# Fitting an antibody to an Arm DNA-binding domain

A tyrosine sits on a strand in the middle of this binding site, with a helix to one side and loops rich in charged residues nearby. It belongs to the target, an Arm DNA-binding domain-containing protein from Burkholderia, and the sequence here may be just one domain of it. The binder is an antibody Fv.

Target: MSDSEKKQRAGKDALNFTKAAIEALPMPEKGWKYYYDTKVSGLAIGIGPSGVKTFILYRKVNRKPERIKIGRYPDLTVDKGDADINRQVYKMERHLSSLAA

Starting design: VH: QVQLQQPGAELVKPGASVKLSCKASGYTSTYDDMNWVKQRPGQGLEWIGNINLYYGNTNYNEKFKRKATLTVDTSSSTAYMQLSSLTSDDSAVYYCVRYYGGDFYFAYWGQGTLVTVSA VL: DIVMTQAAPSVSVTPGESVSISCRSSKSIVSDDFPANLYWFLQRPGQSPQLLIYRISNRFSGVPDRFSGSGSGTAFTLRISRVEAEDVGVYYCLQDFEGPPTFGAGTKLELK

Predicted structure:
């Protein structure tokens, strides 16, 4: 792997959504901090001061920005390589496509 | 390593069509879009549209809806843009541009294809 | 469509000094409910654009710390300190918040 490849993967708010990585996230003192999935564009996990972790999908719907709360970790799991998350994102994406007119 | 391969130049006649290619290597996901950007001297940069490399769904800038057609060959990881009814206004460099993880939208640009419409 | 305005078509700076490049959007692109997708690019002569700053103020990997971004609402700034010869080129801002992504017209940086 080239140094450039490693640098691109190691972006400071980039996160590969694994159980270990999510559980290691630091709790912010104030407000919410967001980390973005290295695989699915617009998919994020936010963590609040209490340690609550929420998955968010950012998409444009009819050219407008939308913030879609998908669920909380660990209710919505990341085991098996994001299988639950990928399934929920896919379902949401198909739903959003049906709303486009 | 992500790489985007574009031919360097295309010389075409007014009224004809041209199909530009962009071959992607490296990681591809369900939501990995290939974007296309036009650059003319003095006109800056304009987003044309994008296409999902896996599902093939497209979004177009309204300005380019009747000029450009985006397609993908998923088996070769190659995106295509066909430009129709070429005029001198279409002479430009055309870039393909890819998302590459970690909120890095528009992070990786091809080297561009110079399209010259001979008039 | 959101119009991005870079009022200065060019700036000249003495090597080693600092310069700021401005970009304004025709409507706010900063929201509590969506990432502030404001980007800065450098296009050096004969090259493709390269990403410098994402989400207003975050440096892309490998970008020197003498590049910094700031702004809010409709007004955004790229600051370059200790300008070097390799910084010569055209700087573009881009929004990807609403509608089609749109670029500013660019600001050319020249050395005195």
């Amino acid at each position: 792997m080239s140094d450039s490849e490693k640098k691109q993967r190691a972006g400071k708010d980039a996160l590969n959504f694994t159980k270990a990585a999510i559980e290691a996230l630091p709790m912010p003192e104030k407000g919410w901090k967001y980390y973005y999935d290295t695989k699915v564009s617009g998919l994020a996990i936010g963590i609040g001061p209490s340690g609550v972790k929420t998955f968010i999908l950012y998409r444009k719907v009819n050219r407008k920005p939308e913030r879609i709360k998908i669920g909380r970790y660990p209710d919505l799991t990341v085991d098996k390589g994001d299988a639950d998350i990928n399934r929920q994102v896919y379902k949401m994406e198909r739903h959003l496509s049906s709303l486009a007119a | 390593q992500v790489q985007l391969q574009q031919p360097g130049a295309e010389l075409v006649k007014p009224g004809a069509s041209v199909k530009l290619s962009c071959k992607a290597s490296g990681y591809t996901s369900t939501y990995d879009d290939m974007n296309w950007v036009k650059q003319r001297p003095g006109q800056g940069l304009e987003w044309i549209g994008n296409i999902n490399l896996y599902y093939g769904n497209t979004n177009y800038n309204e300005k380019f809806k009747r000029k450009a057609t985006l397609t993908v060959d998923t088996s070769s990881s190659t995106a295509y843009m066909q430009l129709s009814s070429l005029t001198s206004d279409d002479s430009a460099v055309y870039y393909c541009v890819r998302y590459y993880g970690g909120d890095f939208y528009f992070a990786y640009w091809g080297q561009g294809t110079l399209v010259t419409v001979s008039a | 469509d959101i119009v991005m305005t870079q009022a200065a078509p060019s700036v000249s700076v003495t090597p080693g000094e600092s310069v700021s490049i401005s970009c304004r959007s025709s409507k706010s692109i900063v929201s509590d409910d969506f990432p502030a997708n404001l980007y800065w690019f450098l296009q050096r002569p004969g090259q493709s654009p390269q990403l410098l700053i994402y989400r207003i103020s975050n440096r892309f990997s490998g970008v020197p710390d003498r590049f910094s971004g700031s702004g809010s609402g409709t007004a955004f700034t790229l600051r370059i300190s200790r300008v070097e010869a390799e910084d010569v080129g055209v700087y573009y801002c881009l929004q990807d918040f609403e509608g089609p992504p749109t670029f500013g017209a660019g600001t050319k940086l020249e050395l005195k």

Nothing here is measured: the structures are predictions, and each outcome comes from comparing how the modelled interfaces are rated.

The prefixes H: and L: mark the antibody's heavy and light chains, each numbered sequentially, and residues without a prefix are the target's. Every mutant is compared with the parent, the best design so far.

## 1. What happens when both CDR3 loops and CDR-L1 change?

H:Asp103→Ala + L:Ser31→Pro + L:Phe97→Leu + L:Pro101→Thr is strongly disfavored by the calculation. In the parent, H:Asp103 rests against Tyr36 and L:Phe97 against Pro65, while L:Pro101 grazes Lys60 and L:Ser31 has no stable partner. The mutant cannot be placed reliably, so its contacts are unknown. Aromatic rings stack well on proline, and leucine may be a poor stand-in.

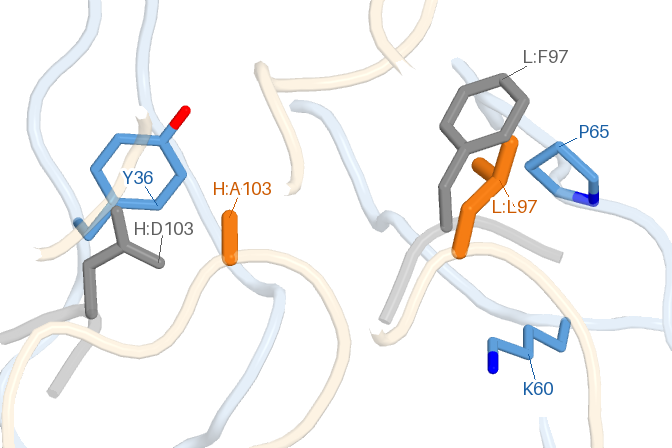
H:Asp103→Ala and L:Phe97→Leu overlaid on the parent's pose near Tyr36, Lys60 and Pro65, with old side chains gray, new ones orange and target residues blue. The close-ups each come from a single predicted structure, whose polar contacts are dashed; the text counts only contacts that most of the models share.

## 2. How does CDR-H3 respond to small hydroxyl side chains?

H:Tyr99→Thr + H:Gly102→Ser + L:Tyr54→Phe + L:Glu98→Gly is computed to be highly unfavorable. The parent's H:Tyr99 and H:Gly102 both hydrogen-bond to the backbone of Asp37, and the tyrosine also leans on Ser41. L:Glu98 forms a salt bridge with Lys64 and touches Pro65, whereas framework L:Tyr54 has no consistent contact. No dependable pose emerges. Serine could crowd the close approach that glycine allows, though the lost salt bridge is another candidate.

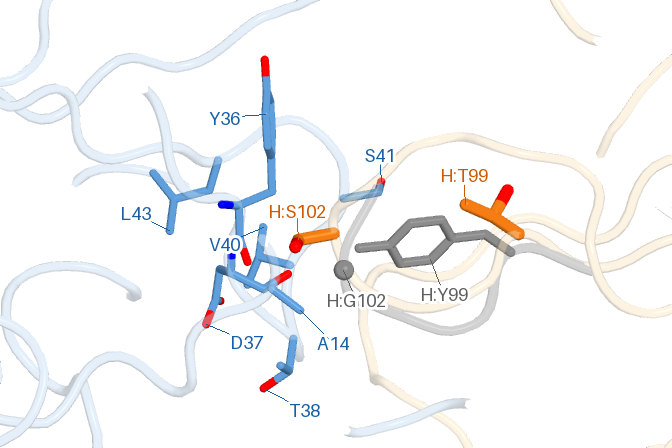
H:Gly102→Ser and H:Tyr99→Thr overlaid on the parent's pose near Tyr36, Asp37 and Ser41.

## 3. What do different rings and an added arginine do?

The calculation disfavors H:Tyr55→Trp + H:Gly101→Arg + L:Phe34→His. Beforehand, H:Tyr55 in CDR-H2 meets Tyr90 on the helix, and H:Gly101 only brushes Asp37 and Thr38. L:Phe34 in CDR-L1 covers Tyr58, Arg59, Pro65 and Glu66. The mutant's position is uncertain, so the contacts offer no explanation.

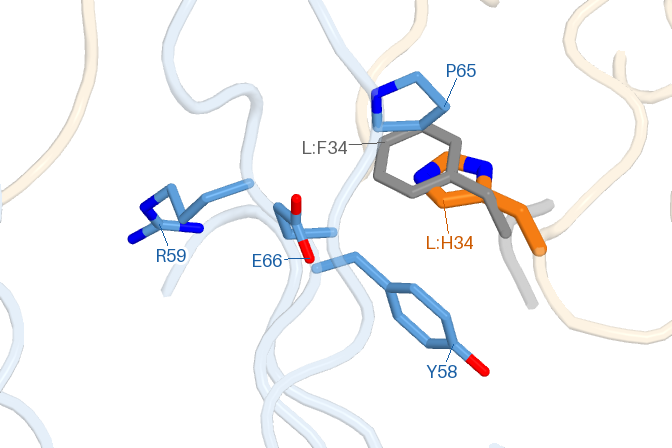
L:Phe34→His beside Tyr58, Arg59, Pro65 and Glu66.

## 4. What if one site gains a charge and another loses one?

H:Tyr31→Arg + L:Glu98→Phe comes out as unfavorable. H:Tyr31 in CDR-H1 lies against Val40, Val89, Tyr90 and Glu93 in the parent. Arginine could pair with that glutamate, but phenylalanine cannot keep the L:Glu98 salt bridge to Lys64. Without a trustworthy pose, the two effects cannot be separated.

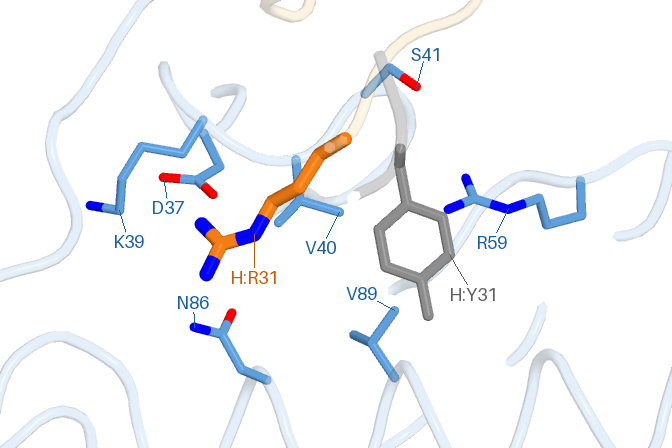
H:Tyr31→Arg overlaid on the parent's pose near Lys39, Val40 and Val89.

## 5. How do valine in CDR-H3 and lysine in CDR-L2 fare?

H:Gly101→Val + L:Arg55→Lys is disfavored, and its binding geometry is unresolved. The parent's L:Arg55 pairs with Asp13 and lies on Tyr36. Lysine keeps the charge but lacks the flat group that can stack on a ring, which may matter here. Branched valine could also restrict the loop where H:Gly101 skims Asp37 and Thr38.

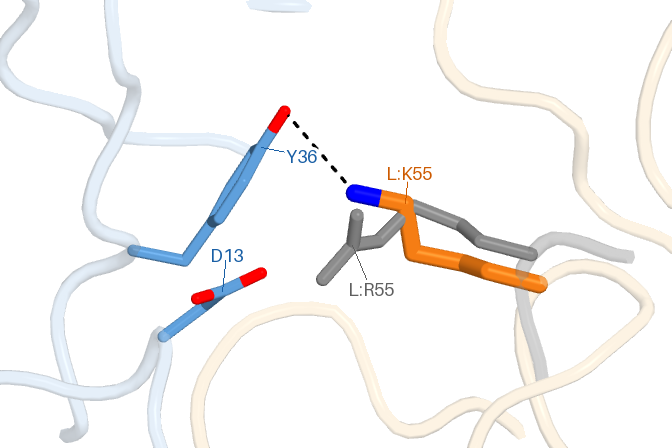
L:Arg55→Lys beside Asp13 and Tyr36.

## 6. What comes of mostly conservative swaps?

For H:Tyr31→Phe + L:Pro35→Ser + L:Asp96→Glu + L:Phe97→Tyr, the computed effect is large and unfavorable. All of these positions touch the target in the parent: H:Tyr31 at the helix, L:Pro35 at Tyr36 and Tyr58, L:Asp96 through a salt bridge to Lys60, and L:Phe97 at Pro65. The mutant has no clear pose. Serine gives up proline's rigidity and ring surface, and even a slightly longer acid might misalign a salt bridge.

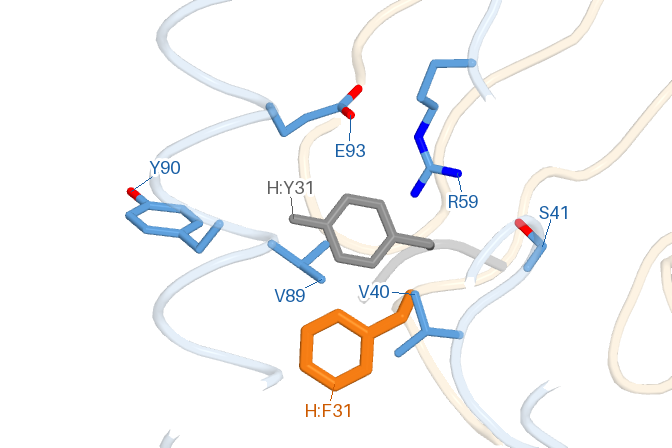
H:Tyr31→Phe overlaid on the parent's pose near Val40, Val89, Tyr90 and Glu93.

## 7. What if all three heavy-chain loops change together?

H:Tyr31→Arg + H:Tyr55→Trp + H:Gly101→Arg + H:Asp103→Pro is favored by the calculation and becomes the parent. H:Arg31 gives up the tyrosine's contacts with Val40 and Val89, keeps Tyr90 and forms a salt bridge with Glu93. The larger ring of H:Trp55 extends beyond Tyr90 to Glu93, Arg94 and Ser97. H:Pro103 rests on Tyr36 as the aspartate did, and H:Arg101 just grazes Thr38 and Lys39.

The antibody also shifts on the target, and L:Glu98 no longer lies along Lys64, though their salt bridge survives. A charge match and broader coverage of the helix plausibly help. However, all but the proline appeared in the disfavored mutants 3 and 4, so context seems to matter and no single substitution can take the credit.

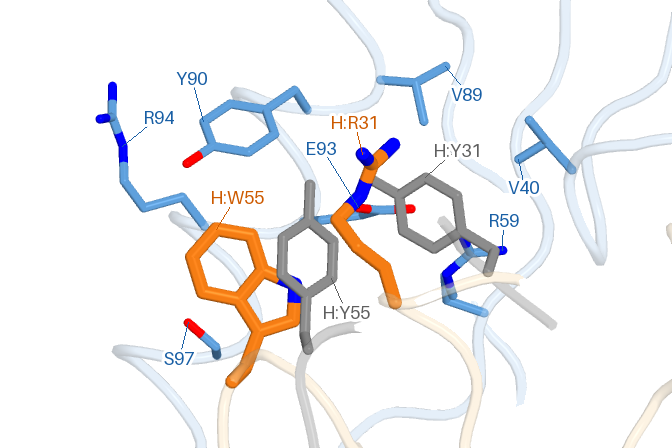
H:Tyr31→Arg and H:Tyr55→Trp beside Tyr90, Glu93, Arg94 and Ser97.

## 8. How do smaller side chains do at H:55 and L:97?

H:Trp55→Tyr + L:Phe97→Leu is computed to be much less favorable, with no reliable placement. Tyrosine may not span the stretch from Tyr90 to Ser97 that tryptophan covers. Leucine also removes the aromatic ring from Pro65, as in mutant 1, so either change could be responsible.

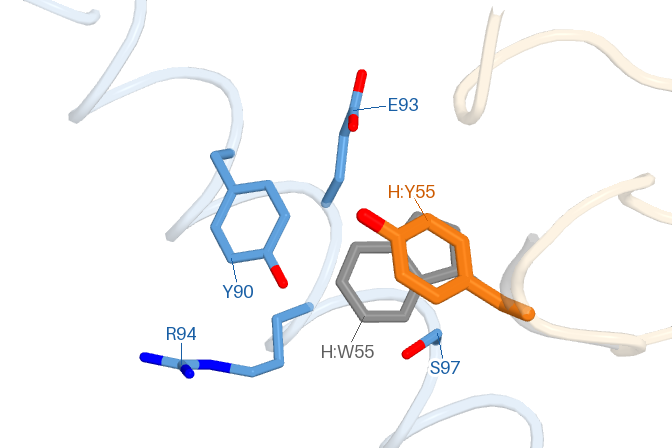
H:Trp55→Tyr overlaid on the parent's pose near Tyr90, Glu93, Arg94 and Ser97.

## 9. What follows from replacing prolines?

The calculation strongly disfavors H:Pro103→Leu + L:Pro35→Ser + L:Pro100→Glu. In the parent, H:Pro103 and L:Pro35 both press on Tyr36, with L:Pro35 also reaching Tyr58, and L:Pro100 lightly touches Arg63. The mutant's pose is undetermined. Losing these prolines could loosen the loops while removing compact surfaces that suit tyrosine rings.

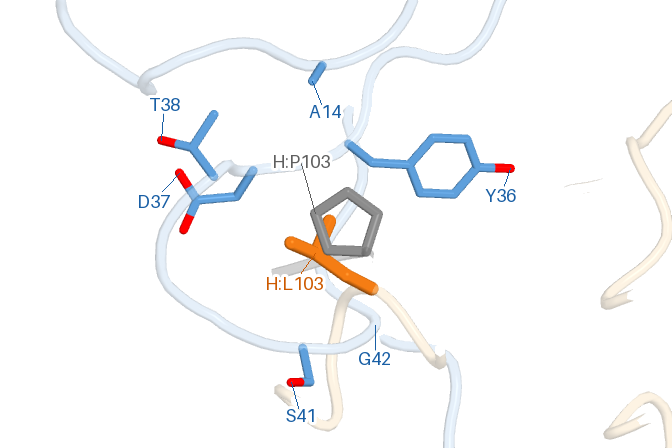
H:Pro103→Leu overlaid on the parent's pose near Tyr36, Asp37 and Ser41.

## 10. How does an acid fare against the helix?

H:Trp55→Glu + L:Asn58→Ala proves highly unfavorable in the calculation, and no convincing pose is found. Glutamate could in principle pair with Arg94, but it sacrifices the broad ring and would bring a negative charge near Glu93. Alanine also trims L:Asn58, which sits against Gly11 in the parent.

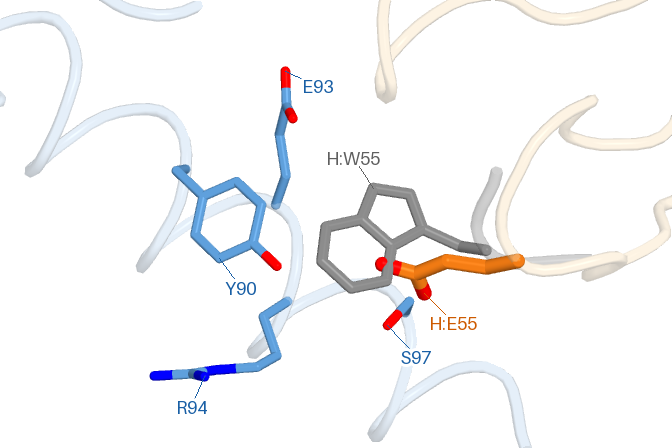
H:Trp55→Glu overlaid on the parent's pose near Tyr90, Glu93, Arg94 and Ser97.

## 11. What if two aromatics become serine and arginine?

H:Tyr54→Ser + L:Phe34→Arg is disfavored by a wide margin. The parent's H:Tyr54 both lies against Tyr90 and hydrogen-bonds to it, while L:Phe34 spans Tyr58, Pro65, Glu66 and Arg67. The new contacts cannot be established. Serine is probably too short to replace the tyrosine, and arginine could be repelled by Arg67.

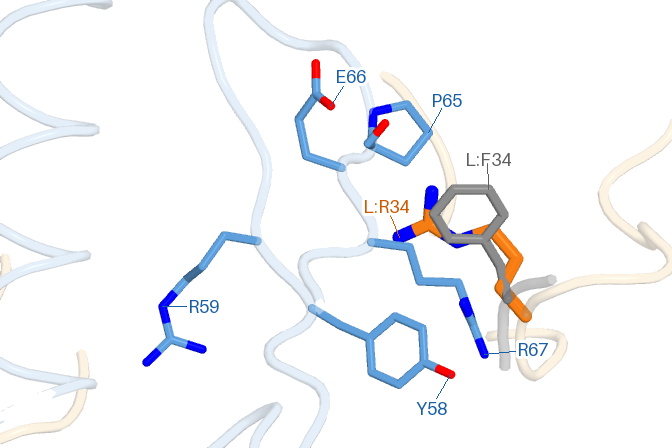
L:Phe34→Arg beside Tyr58, Pro65, Glu66 and Arg67.

## 12. What does rearranging CDR-L3 do alongside a smaller H:55?

H:Trp55→Ser + L:Phe97→Glu + L:Glu98→Phe has a strongly unfavorable computed effect. It exchanges the ring on Pro65 with the acid paired to Lys64, and it takes the tryptophan off the helix. No firm pose results. The outcome fits a preference for a large ring at H:55, but again does not isolate it.

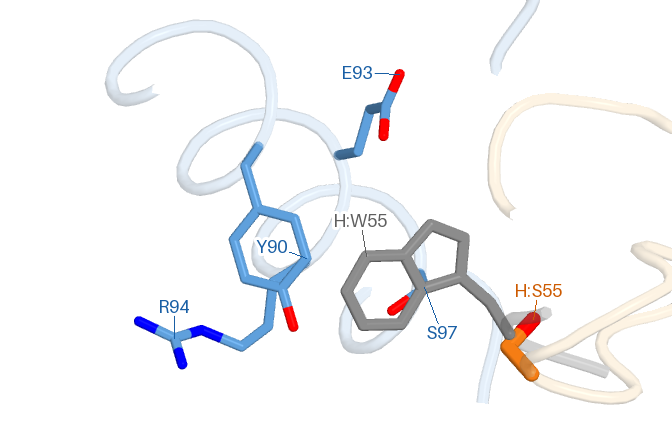
H:Trp55→Ser overlaid on the parent's pose near Tyr90, Glu93, Arg94 and Ser97.

## 13. What does histidine do opposite Asp13?

L:Arg55→His + L:Pro101→Ala is computed to be favorable, and both substitutions carry forward. L:His55 replaces the salt bridge to Asp13 with a hydrogen bond and stays on Tyr36. Like arginine, and unlike the lysine of mutant 5, it offers a flat, polar group. L:Ala101 grazes Arg63 where the proline grazed Lys60.

Elsewhere, H:Asn57 gains a hydrogen bond to the Ser97 backbone. Lys60 picks up contact with L:Phe34 and trades its hydrogen bond to the L:Gly99 backbone for one to that of L:Asp96, while L:Glu98 leaves Pro65. The benefit may come from this wider resettling.

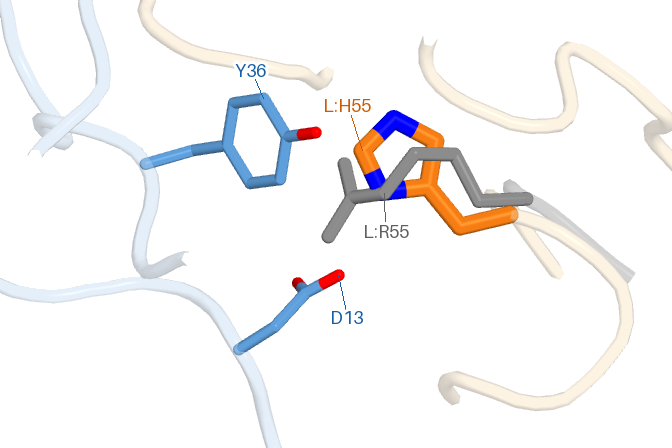
L:Arg55→His beside Asp13 and Tyr36.

## 14. What happens when aromatics are redistributed?

The calculation favors H:Tyr99→Asp + L:Phe34→His + L:Asn37→Tyr, making it the new parent. H:Tyr99 had been touching Ser41 and hydrogen-bonding to the Lys39 backbone, yet the aspartate has no lasting contact. L:His34 keeps Pro65 and Glu66 and adds Arg67, leaving Tyr58, Arg59 and Lys60. L:Tyr37 brushes Tyr58 as well as the Lys60 that asparagine skimmed.

Meanwhile, H:Arg31 settles against Glu93, and L:Asn58 gains a hydrogen bond to the Lys12 backbone. The substituted residues' own contacts do not explain the gain. L:His34 was also in the disfavored mutant 3, so its value may depend on its surroundings.

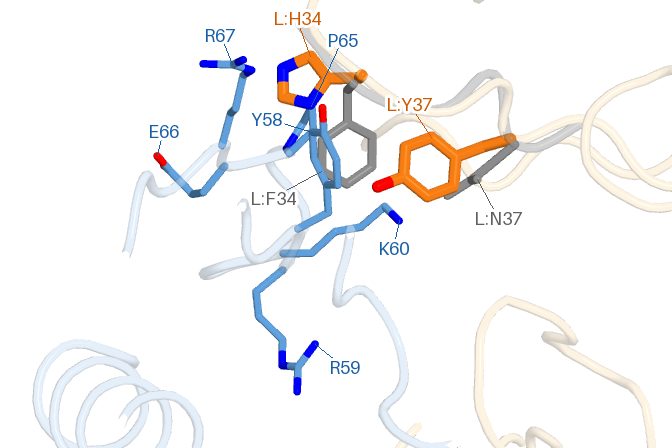
L:Phe34→His and L:Asn37→Tyr beside Tyr58, Lys60, Pro65, Glu66 and Arg67.

## 15. How do branched hydrophobic residues compare with polar ones?

H:Arg31→Val + L:Asn58→Ile is heavily disfavored by the calculation. Valine still touches Glu93 but loses the salt bridge and the contact with Tyr90. Isoleucine makes no stable contact, whereas asparagine lay on Gly11 and hydrogen-bonded to the backbones of Lys12 and Asp13.

H:Thr30 now meets Tyr90, but H:Trp55 loses a hydrogen bond to Glu93 and H:Asn57 lets go of Ser97. The likely lesson is that nonpolar bulk does not replace these polar pairings, though each substitution's share is unknown.

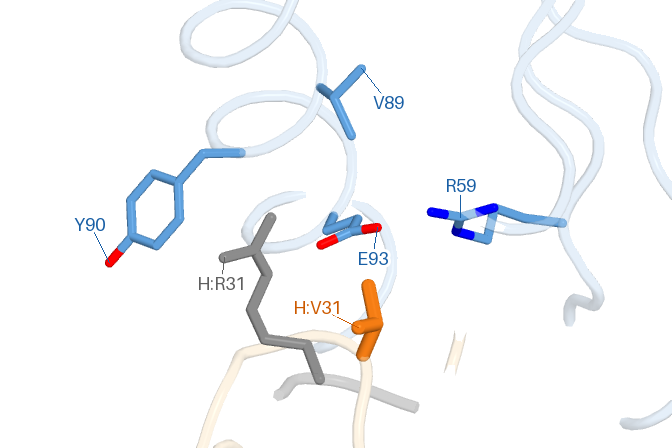
H:Arg31→Val beside Val89, Tyr90 and Glu93.

## 16. What if two positions return to their starting residues?

H:Arg101→Gly + L:His55→Arg is computed to be roughly neutral, so the parent stays. Glycine only skims the stretch from Asp37 to Ser41, where arginine rested on Lys39. L:Arg55 restores the salt bridge to Asp13 and keeps Tyr36. The hydrogen bonds from H:Gly102 to Ser41 and from L:Asn58 to Lys12 disappear. Either both positions tolerate both residues, or the effects cancel.

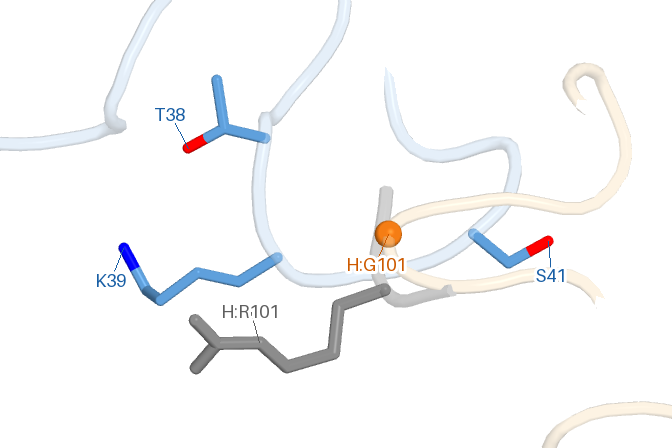
H:Arg101→Gly beside Thr38, Lys39 and Ser41.

## What does this target want from a binder?

The best design overall is mutant 14, which also inherits the substitutions of mutants 7 and 13. It has a confidently predicted interface and is strongly favored over the starting design.

Final design: VH: QVQLQQPGAELVKPGASVKLSCKASGYTSTRDDMNWVKQRPGQGLEWIGNINLYWGNTNYNEKFKRKATLTVDTSSSTAYMQLSSLTSDDSAVYYCVRDYRGPFYFAYWGQGTLVTVSA VL: DIVMTQAAPSVSVTPGESVSISCRSSKSIVSDDHPAYLYWFLQRPGQSPQLLIYHISNRFSGVPDRFSGSGSGTAFTLRISRVEAEDVGVYYCLQDFEGPATFGAGTKLELK

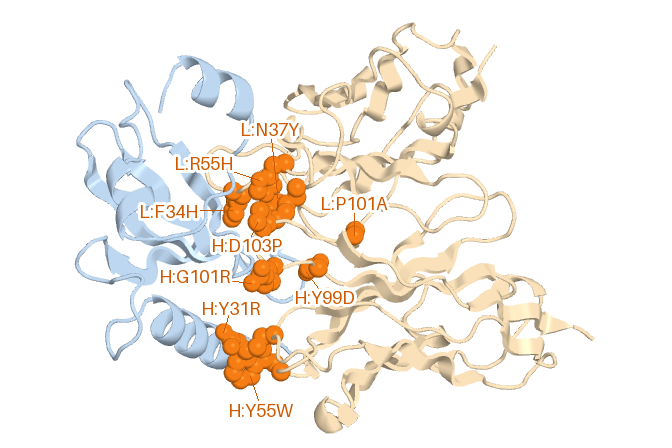
The whole final complex, with the target pale blue, the binder pale orange and side chains that differ from the start as orange spheres.

Every mutant combines substitutions, so these preferences are inferences. On the helix, the predictions favor broad rings and a matching charge: H:Tyr54 on Tyr90, tryptophan at H:55 reaching from Tyr90 to Ser97, and arginine at H:31 paired with Glu93.

Around Tyr36, they favor prolines at H:103 and L:35, with a flat, polar residue at L:55 that also reaches Asp13. Histidine and arginine both appear to serve. The neighboring loops suit hydrogen-bonding partners, with L:Asn58 at Lys12 and Asp13, H:Gly102 at Lys39 and Ser41, and H:Tyr105 at Gly42.

From Lys60 to Arg67, the favored arrangement has an aspartate at L:96 pairing with Lys60 and Arg63, L:Gly99 close to the Arg63 backbone, and the rings of L:His34 and L:Phe97 on Pro65.

The predictions argue against shrinking H:Trp55, replacing L:Phe97 or the prolines on Tyr36, and putting branched hydrophobic residues at H:31 and L:58 together. Whether any of these designs really binds remains for experiment to show.